The target was a DUF2087 domain-containing protein from Acinetobacter.

Target sequence: MNTTTSEITVHQQDLLVILQRLLKKKDFTLKNLKQEEFQTCLGLASLTIPSSQILNEKDVNQALKHWLNSTGSILWIDHVELRRTLIDYGFLHRNLAGNEYQRLQLLDKHPAKTYIDLLSTMDIDVTVFKIKQQLEQQKLERMNQHMKGAH

Starting binder: MTFDEQEADMLRRHARILERQQENYRNAKSPQDKENYAEGYLMLKAKAKRSHEEFLAARRAAEQ

Structure prediction before any mutation:
Amino acid sequence: MNTTTSEITVHQQDLLVILQRLLKKKDFTLKNLKQEEFQTCLGLASLTIPSSQILNEKDVNQALKHWLNSTGSILWIDHVELRRTLIDYGFLHRNLAGNEYQRLQLLDKHPAKTYIDLLSTMDIDVTVFKIKQQLEQQKLERMNQHMKGAH
Amino acid sequence: MTFDEQEADMLRRHARILERQQENYRNAKSPQDKENYAEGYLMLKAKAKRSHEEFLAARRAAEQ
């Protein structure tokens, strides 16, 4: 029996709980999220933008639209609101001219820092897919039991 | 909730989301922002349609 006492393992389990809560929600917007969920959701979205690249607005929009239609499909806002929020909360920088965007490296005291570092080491697409499959199976079981339990 | 009630609830939630998106479009300050919000509206509308189709498919599976 292997027992790991790594701090990373404890934080990874906490992160997975947050992801499960996010993915279980129905059609949420950013105003429906508690602080941990909000920061994790924005952090997750920000990772779709390649680090150390400077992008124009069209390329940022395309990356965010793609994310909103794939991994982030549970978030029901458009890419304009998402882009603006990422800038406002320190995940993305836009220059004064508005033609250059760059993903920011988070400061150590940023509330999302620990979870973003963990997310960067994970296969996020696989992790999100597995959680979605588990939730879908639970949903089908509840619907089957609801139909059978109408005593 | 019954399946009919779940469907109605989902459609109401999506209608509120689309209505807010139309408000964002109306309030946008620049032509570029208006165009971006219009694109966002179409994206969210298509998403609502897919979500509804997925619900109906899941309902059919549960009723078999």

All structures and outcomes here came from computational prediction, and none was measured in an assay.

## Round 1: F3→R

Incorporating F3→R was predicted to leave affinity about the same, and it was not kept. F3, in the binder's first helix, had rested against target M143 and M147, a natural pairing of greasy side chains. The arginine variant could not be placed reliably, so its contacts were unknown, but the tie suggested that this patch contributed little.

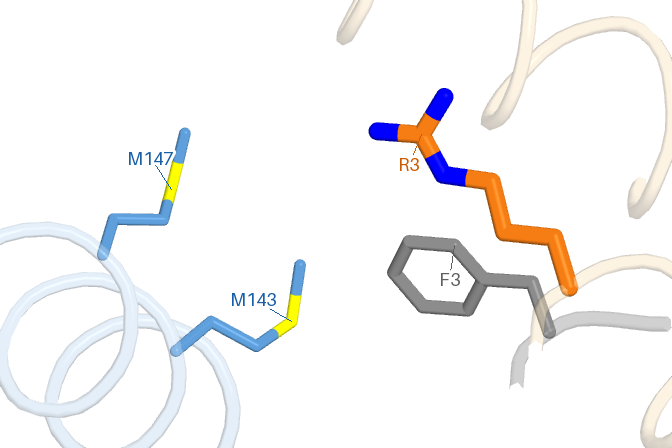
F3→R beside target M143 and M147, with the old side chain gray, the new one orange and target residues blue. Throughout, dashed lines are the polar contacts of just the one model drawn; a bond that most other predictions lack is treated as absent in the text.

## Round 2: L44→A

The sequence containing L44→A was predicted to bind more loosely and was dropped. L44, in the binder's second helix, had lain against target W76 and I77. The variant had no dependable pose, but alanine was probably too short to cover these hydrophobic residues.

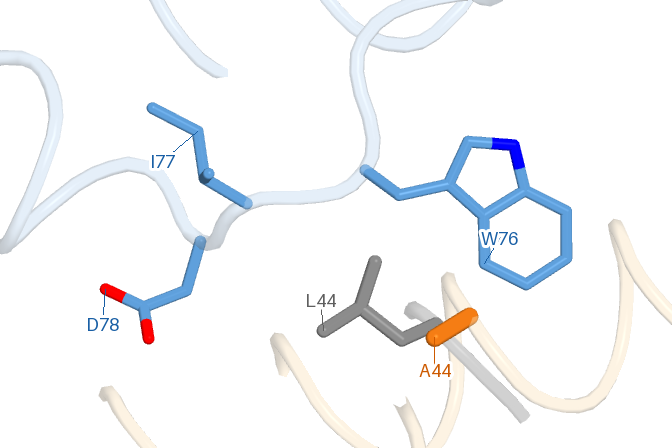
L44→A with target W76, I77 and D78.

## Round 3: A58→V

With A58→V, predicted affinity stayed about level, and the starting design remained in place. A58, late in the second helix, had only grazed target L140 and M143, and valine found no lasting contact. Binder F3 also lost its packing on target M147 at no apparent cost, another hint that this region was peripheral.

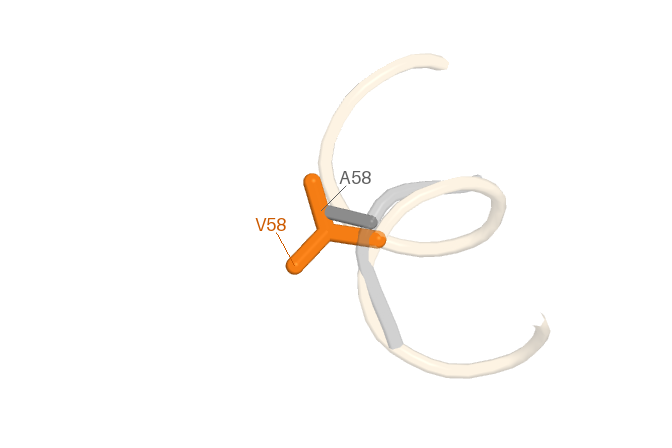
A58→V, with the old binder overlaid on the new pose and no target residue near enough to draw.

## Round 4: D33→K

Carrying D33→K, the binder was predicted to bind worse than the best design so far, so the mutation was discarded. D33, in the second helix, had no consistent target contact, and the variant's pose was uncertain. Contacts therefore did not explain the loss, though a positive lysine may have been repelled by nearby target R83 and R84.

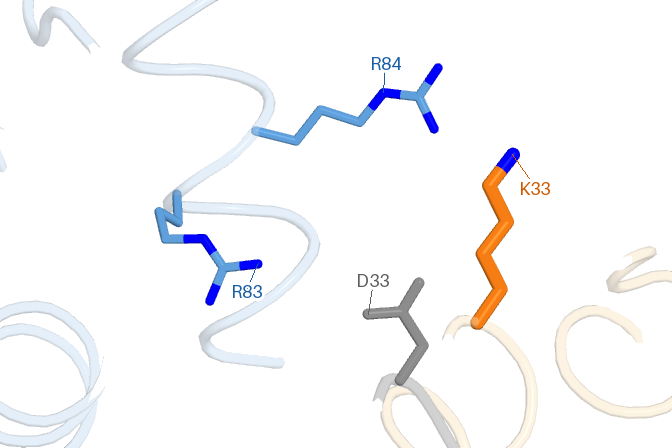
D33→K with target R83 and R84.

## Round 5: N24→M

For N24→M, predicted binding improved, and the variant became the best design so far. N24, in the first helix, had brushed target E81, while methionine held no stable contact of its own. Binder R20, one helical turn away, gained a salt bridge to E81. Any benefit may thus have been indirect, perhaps because methionine suits a helix better than asparagine does.

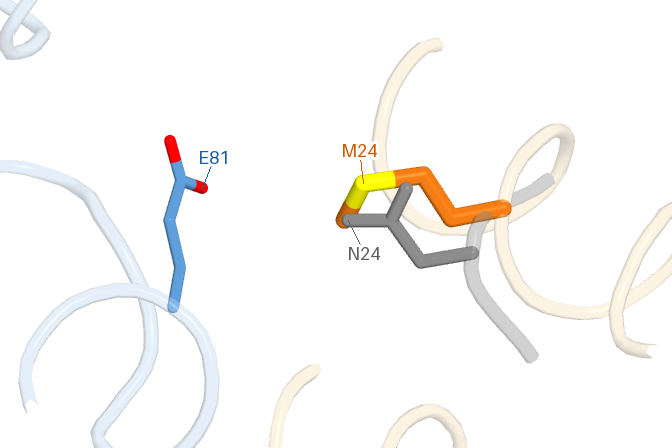
N24→M with target E81.

## Round 6: D33→R

Incorporating D33→R was predicted to reduce affinity sharply, and it was rejected. In the design carrying M24, binder D33 formed a salt bridge with target R84. The variant gave no trustworthy pose, but arginine would have replaced that attraction with like charges. Both positive substitutions at this position had lost, which suggested a preference for an acid.

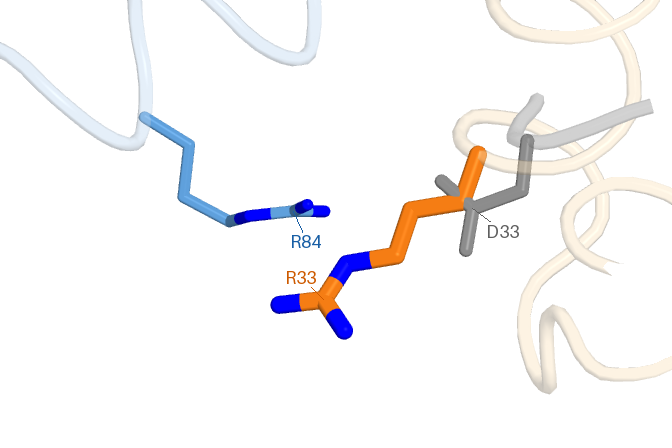
D33→R with target R84.

## Round 7: G40→N

The sequence containing G40→N was predicted to bind far more loosely and was set aside. G40, in the second helix, had made only glancing contact with target D78, and the variant could not be positioned with confidence. Glycine's lack of a side chain may have let the helix approach the target closely, leaving no room for asparagine.

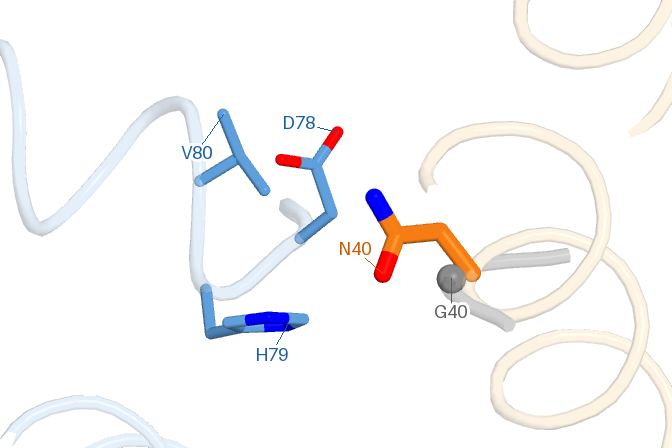
G40→N with target D78, H79 and V80.

## Round 8: R13→H

With R13→H, predicted affinity fell below that of the best design so far, and arginine stayed. R13, in the first helix, had formed a salt bridge with target D27 while lying against the like-charged target K26. Histidine packed on D27 and hydrogen-bonded to its backbone, but, being mostly uncharged, did not replace the salt bridge.

Binder Q21, Y37 and E39 gained packing, while hydrogen bonds disappeared from binder H14 to target D27, binder K47 to the target L68 backbone, and binder R50 to target N69. The lost polar contacts probably outweighed the gains.

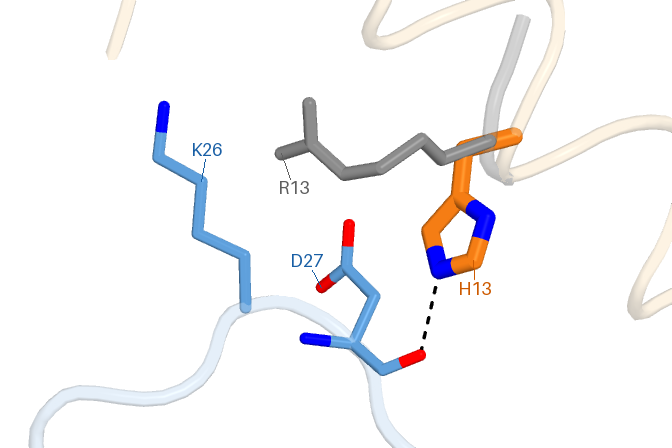
R13→H with target K26 and D27.

## Round 9: Y37→R

Carrying Y37→R, the binder was predicted to bind far better, and it became the best design so far. Y37, in the second helix, had hydrogen-bonded to target R84. Arginine instead packed against target D78 and V80 and formed a salt bridge with D78. Its long stem and charged tip probably suited this mixed surface well enough to offset the positive R84 nearby.

Binder Q21 and E39 also gained packing on target D78 and K65, respectively. Binder M43 shifted from target D78 to N69, and binder R50 lost its hydrogen bond to N69.

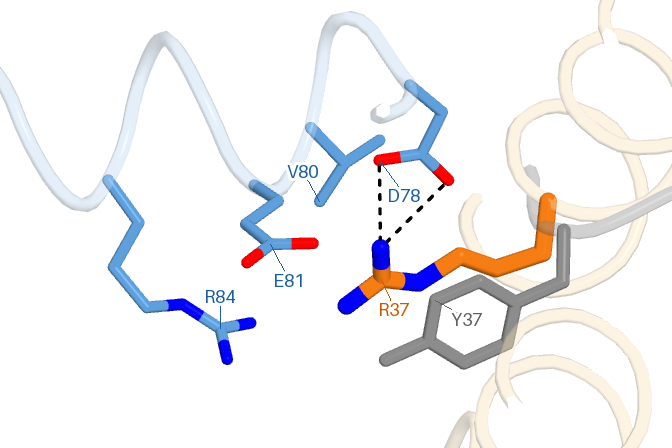
Y37→R with target D78, V80, E81 and R84.

## Round 10: M24→Y

For M24→Y, predicted binding worsened greatly, so methionine was retained. Tyrosine settled against target E81, which methionine had only skimmed. Binder M43 gained packing on target K65, while binder R37 lost its packing on target D78. These small shifts did not readily explain so large a drop, though the rigid, bulky ring may have fitted poorly.

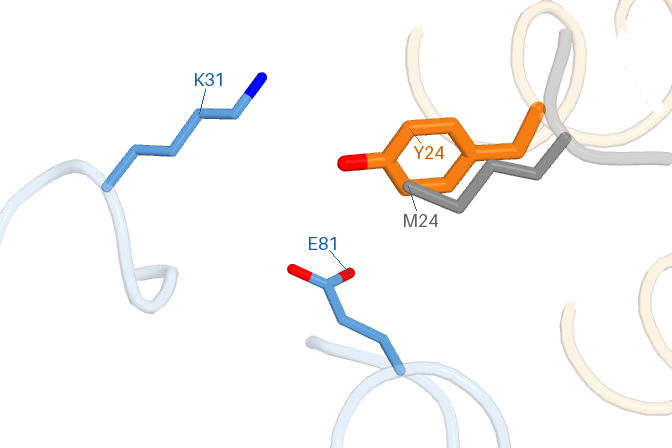
M24→Y with target K31 and E81.

## Round 11: K47→I

Incorporating K47→I was predicted to cut affinity steeply, and it was not adopted. K47, in the second helix, had packed on target S73 and W76 and hydrogen-bonded to the backbone of target L68, S73 and L75. Isoleucine's side chain could donate no such bonds. The binder took a different pose, with I47 against target G90, suggesting that lysine had anchored the original arrangement.

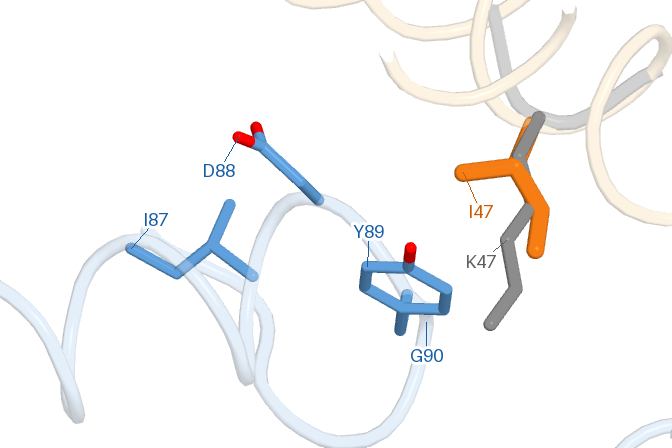
K47→I, with the old binder overlaid on the new pose, near target I87, D88, Y89 and G90.

## Round 12: N36→L

The sequence containing N36→L was predicted to bind more loosely and was not kept. N36, in the second helix, had packed on target H79 and V80 and hydrogen-bonded to H79. Leucine preserved the packing without the bond. This alone did not establish the cause, since the bulkier side chain might also have crowded the surface.

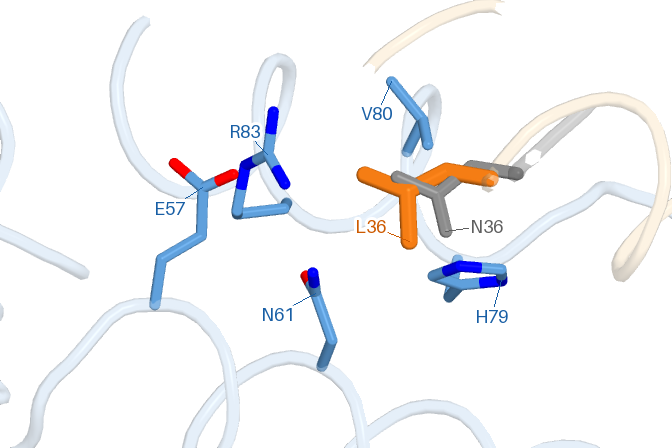
N36→L with target E57, N61, H79, V80 and R83.

## Round 13: N36→G

With N36→G, predicted affinity rose, giving a new best design so far. Glycine gave up asparagine's hydrogen bond and packing, and only lightly touched target D78, H79 and V80. The bond to H79 was therefore dispensable. Together with the leucine result, this suggested that clearance mattered more here than contact.

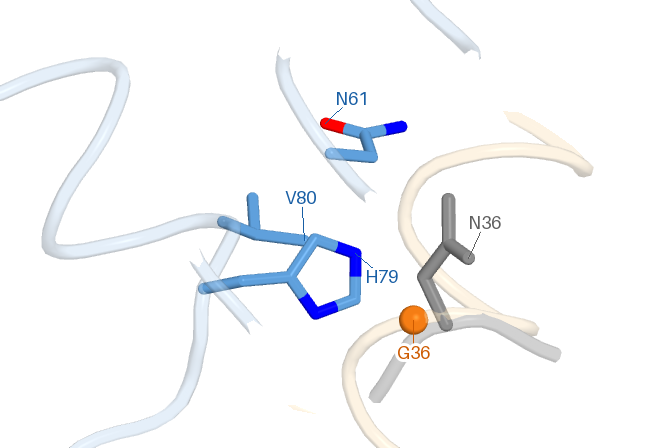
N36→G with target N61, H79 and V80.

## Round 14: E53→A

Carrying E53→A, the binder was predicted to bind much like the best design so far, which stayed unchanged. Neither side chain at this second-helix position engaged the target consistently. Binder A58 and E63 picked up packing on target M143 and M147, respectively, but contact with those methionines again made little apparent difference.

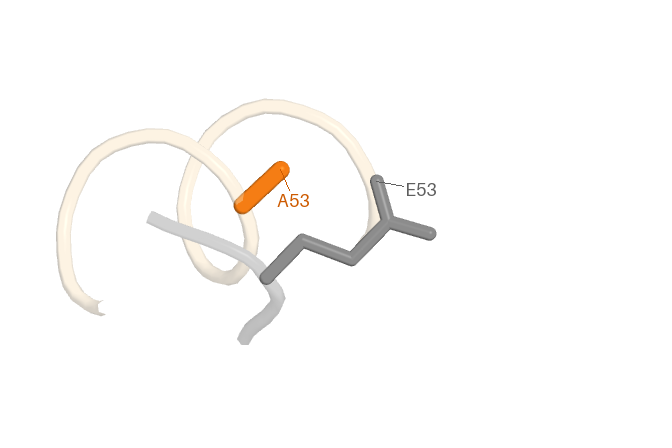
E53→A, with no target residue near enough to draw.

## Round 15: K47→Y

For K47→Y, predicted binding was much weaker, and the mutation was dropped. No reliable pose emerged. Tyrosine's broad ring and neutral hydroxyl were probably a poor substitute for a slender lysine, whose charged tip had reached the backbone of target L68, S73 and L75.

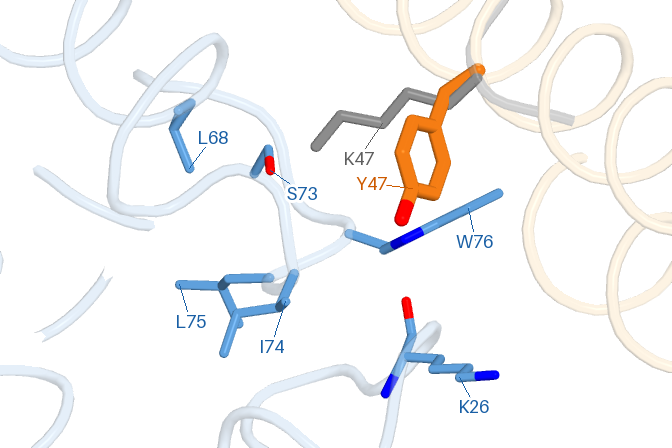
K47→Y, with the variant overlaid on the earlier design's pose, near target K26, L68, S73, I74, L75 and W76.

## Round 16: K47→Q

Incorporating K47→Q was predicted to lower affinity severely, so lysine remained. This variant's placement was also uncertain. Glutamine can donate hydrogen bonds, but it is shorter and uncharged. The large losses with isoleucine, tyrosine and glutamine suggested that the target's backbone carbonyls favored both lysine's reach and its positive charge.

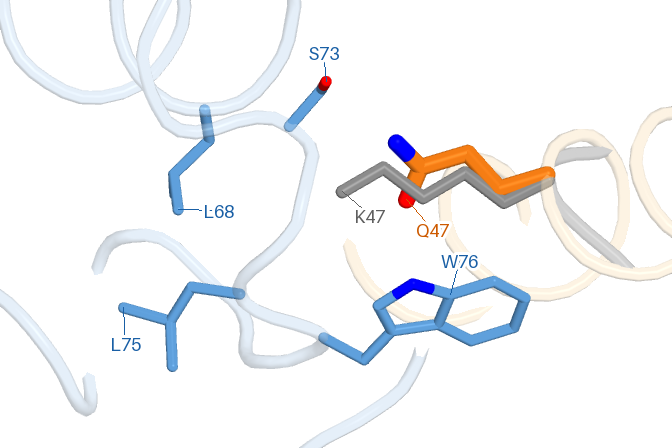
K47→Q, with the variant overlaid on the earlier design's pose, near target L68, S73, L75 and W76.

## Round 17: M24→N

The sequence containing M24→N was predicted to bind about as tightly as the best design so far, and methionine was kept. By now M24 packed on target E81, whereas the restored asparagine only grazed it. Methionine's earlier advantage thus seemed to depend on the surrounding sequence. Binder R37 lost its packing on target D78 without a clear penalty, so that same loss was unlikely to explain round 10 alone.

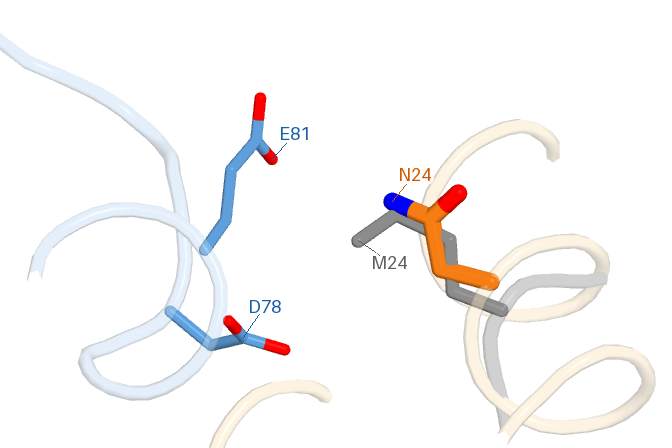
M24→N with target D78 and E81.

## Final design and target preferences

The best design overall carried N24→M, Y37→R and N36→G. It had a confidently modelled interface and was predicted to bind far better than the starting binder.

Final binder: MTFDEQEADMLRRHARILERQQEMYRNAKSPQDKEGRAEGYLMLKAKAKRSHEEFLAARRAAEQ

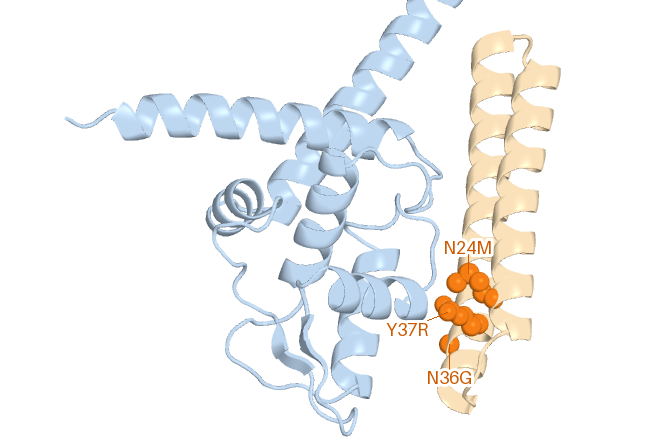
The final complex, with the target pale blue, the binder pale orange and the side chains that differ from the start shown as orange spheres.

The predictions favored a binder centered on the target loop from S73 to D78. Lysine at binder position 47 appeared to be the anchor, bonding to the backbone of target L68, S73 and L75. Position 44 favored a sizeable hydrophobic side chain against target W76. Binder H14, I17 and A48 also packed on W76, although they were never varied.

Around that core, the predictions favored complementary charges: arginine at binder position 37 for target D78, arginine at 13 for target D27, and aspartate at 33 for target R84. Binder R20 and E39 formed further, untested salt bridges with target E81 and K65, respectively. Glycine was preferred at binder positions 36 and 40, probably for a close approach to target D78 through V80.

The changes to avoid were replacing binder K47 or R13, trimming L44, putting a positive charge at 33, adding bulk at 36 or 40, and placing tyrosine at 24, where methionine and asparagine were both tolerated. The mutations tried at binder positions 3, 53 and 58, and the accompanying shifts around target M143 and M147, made little difference to predicted affinity.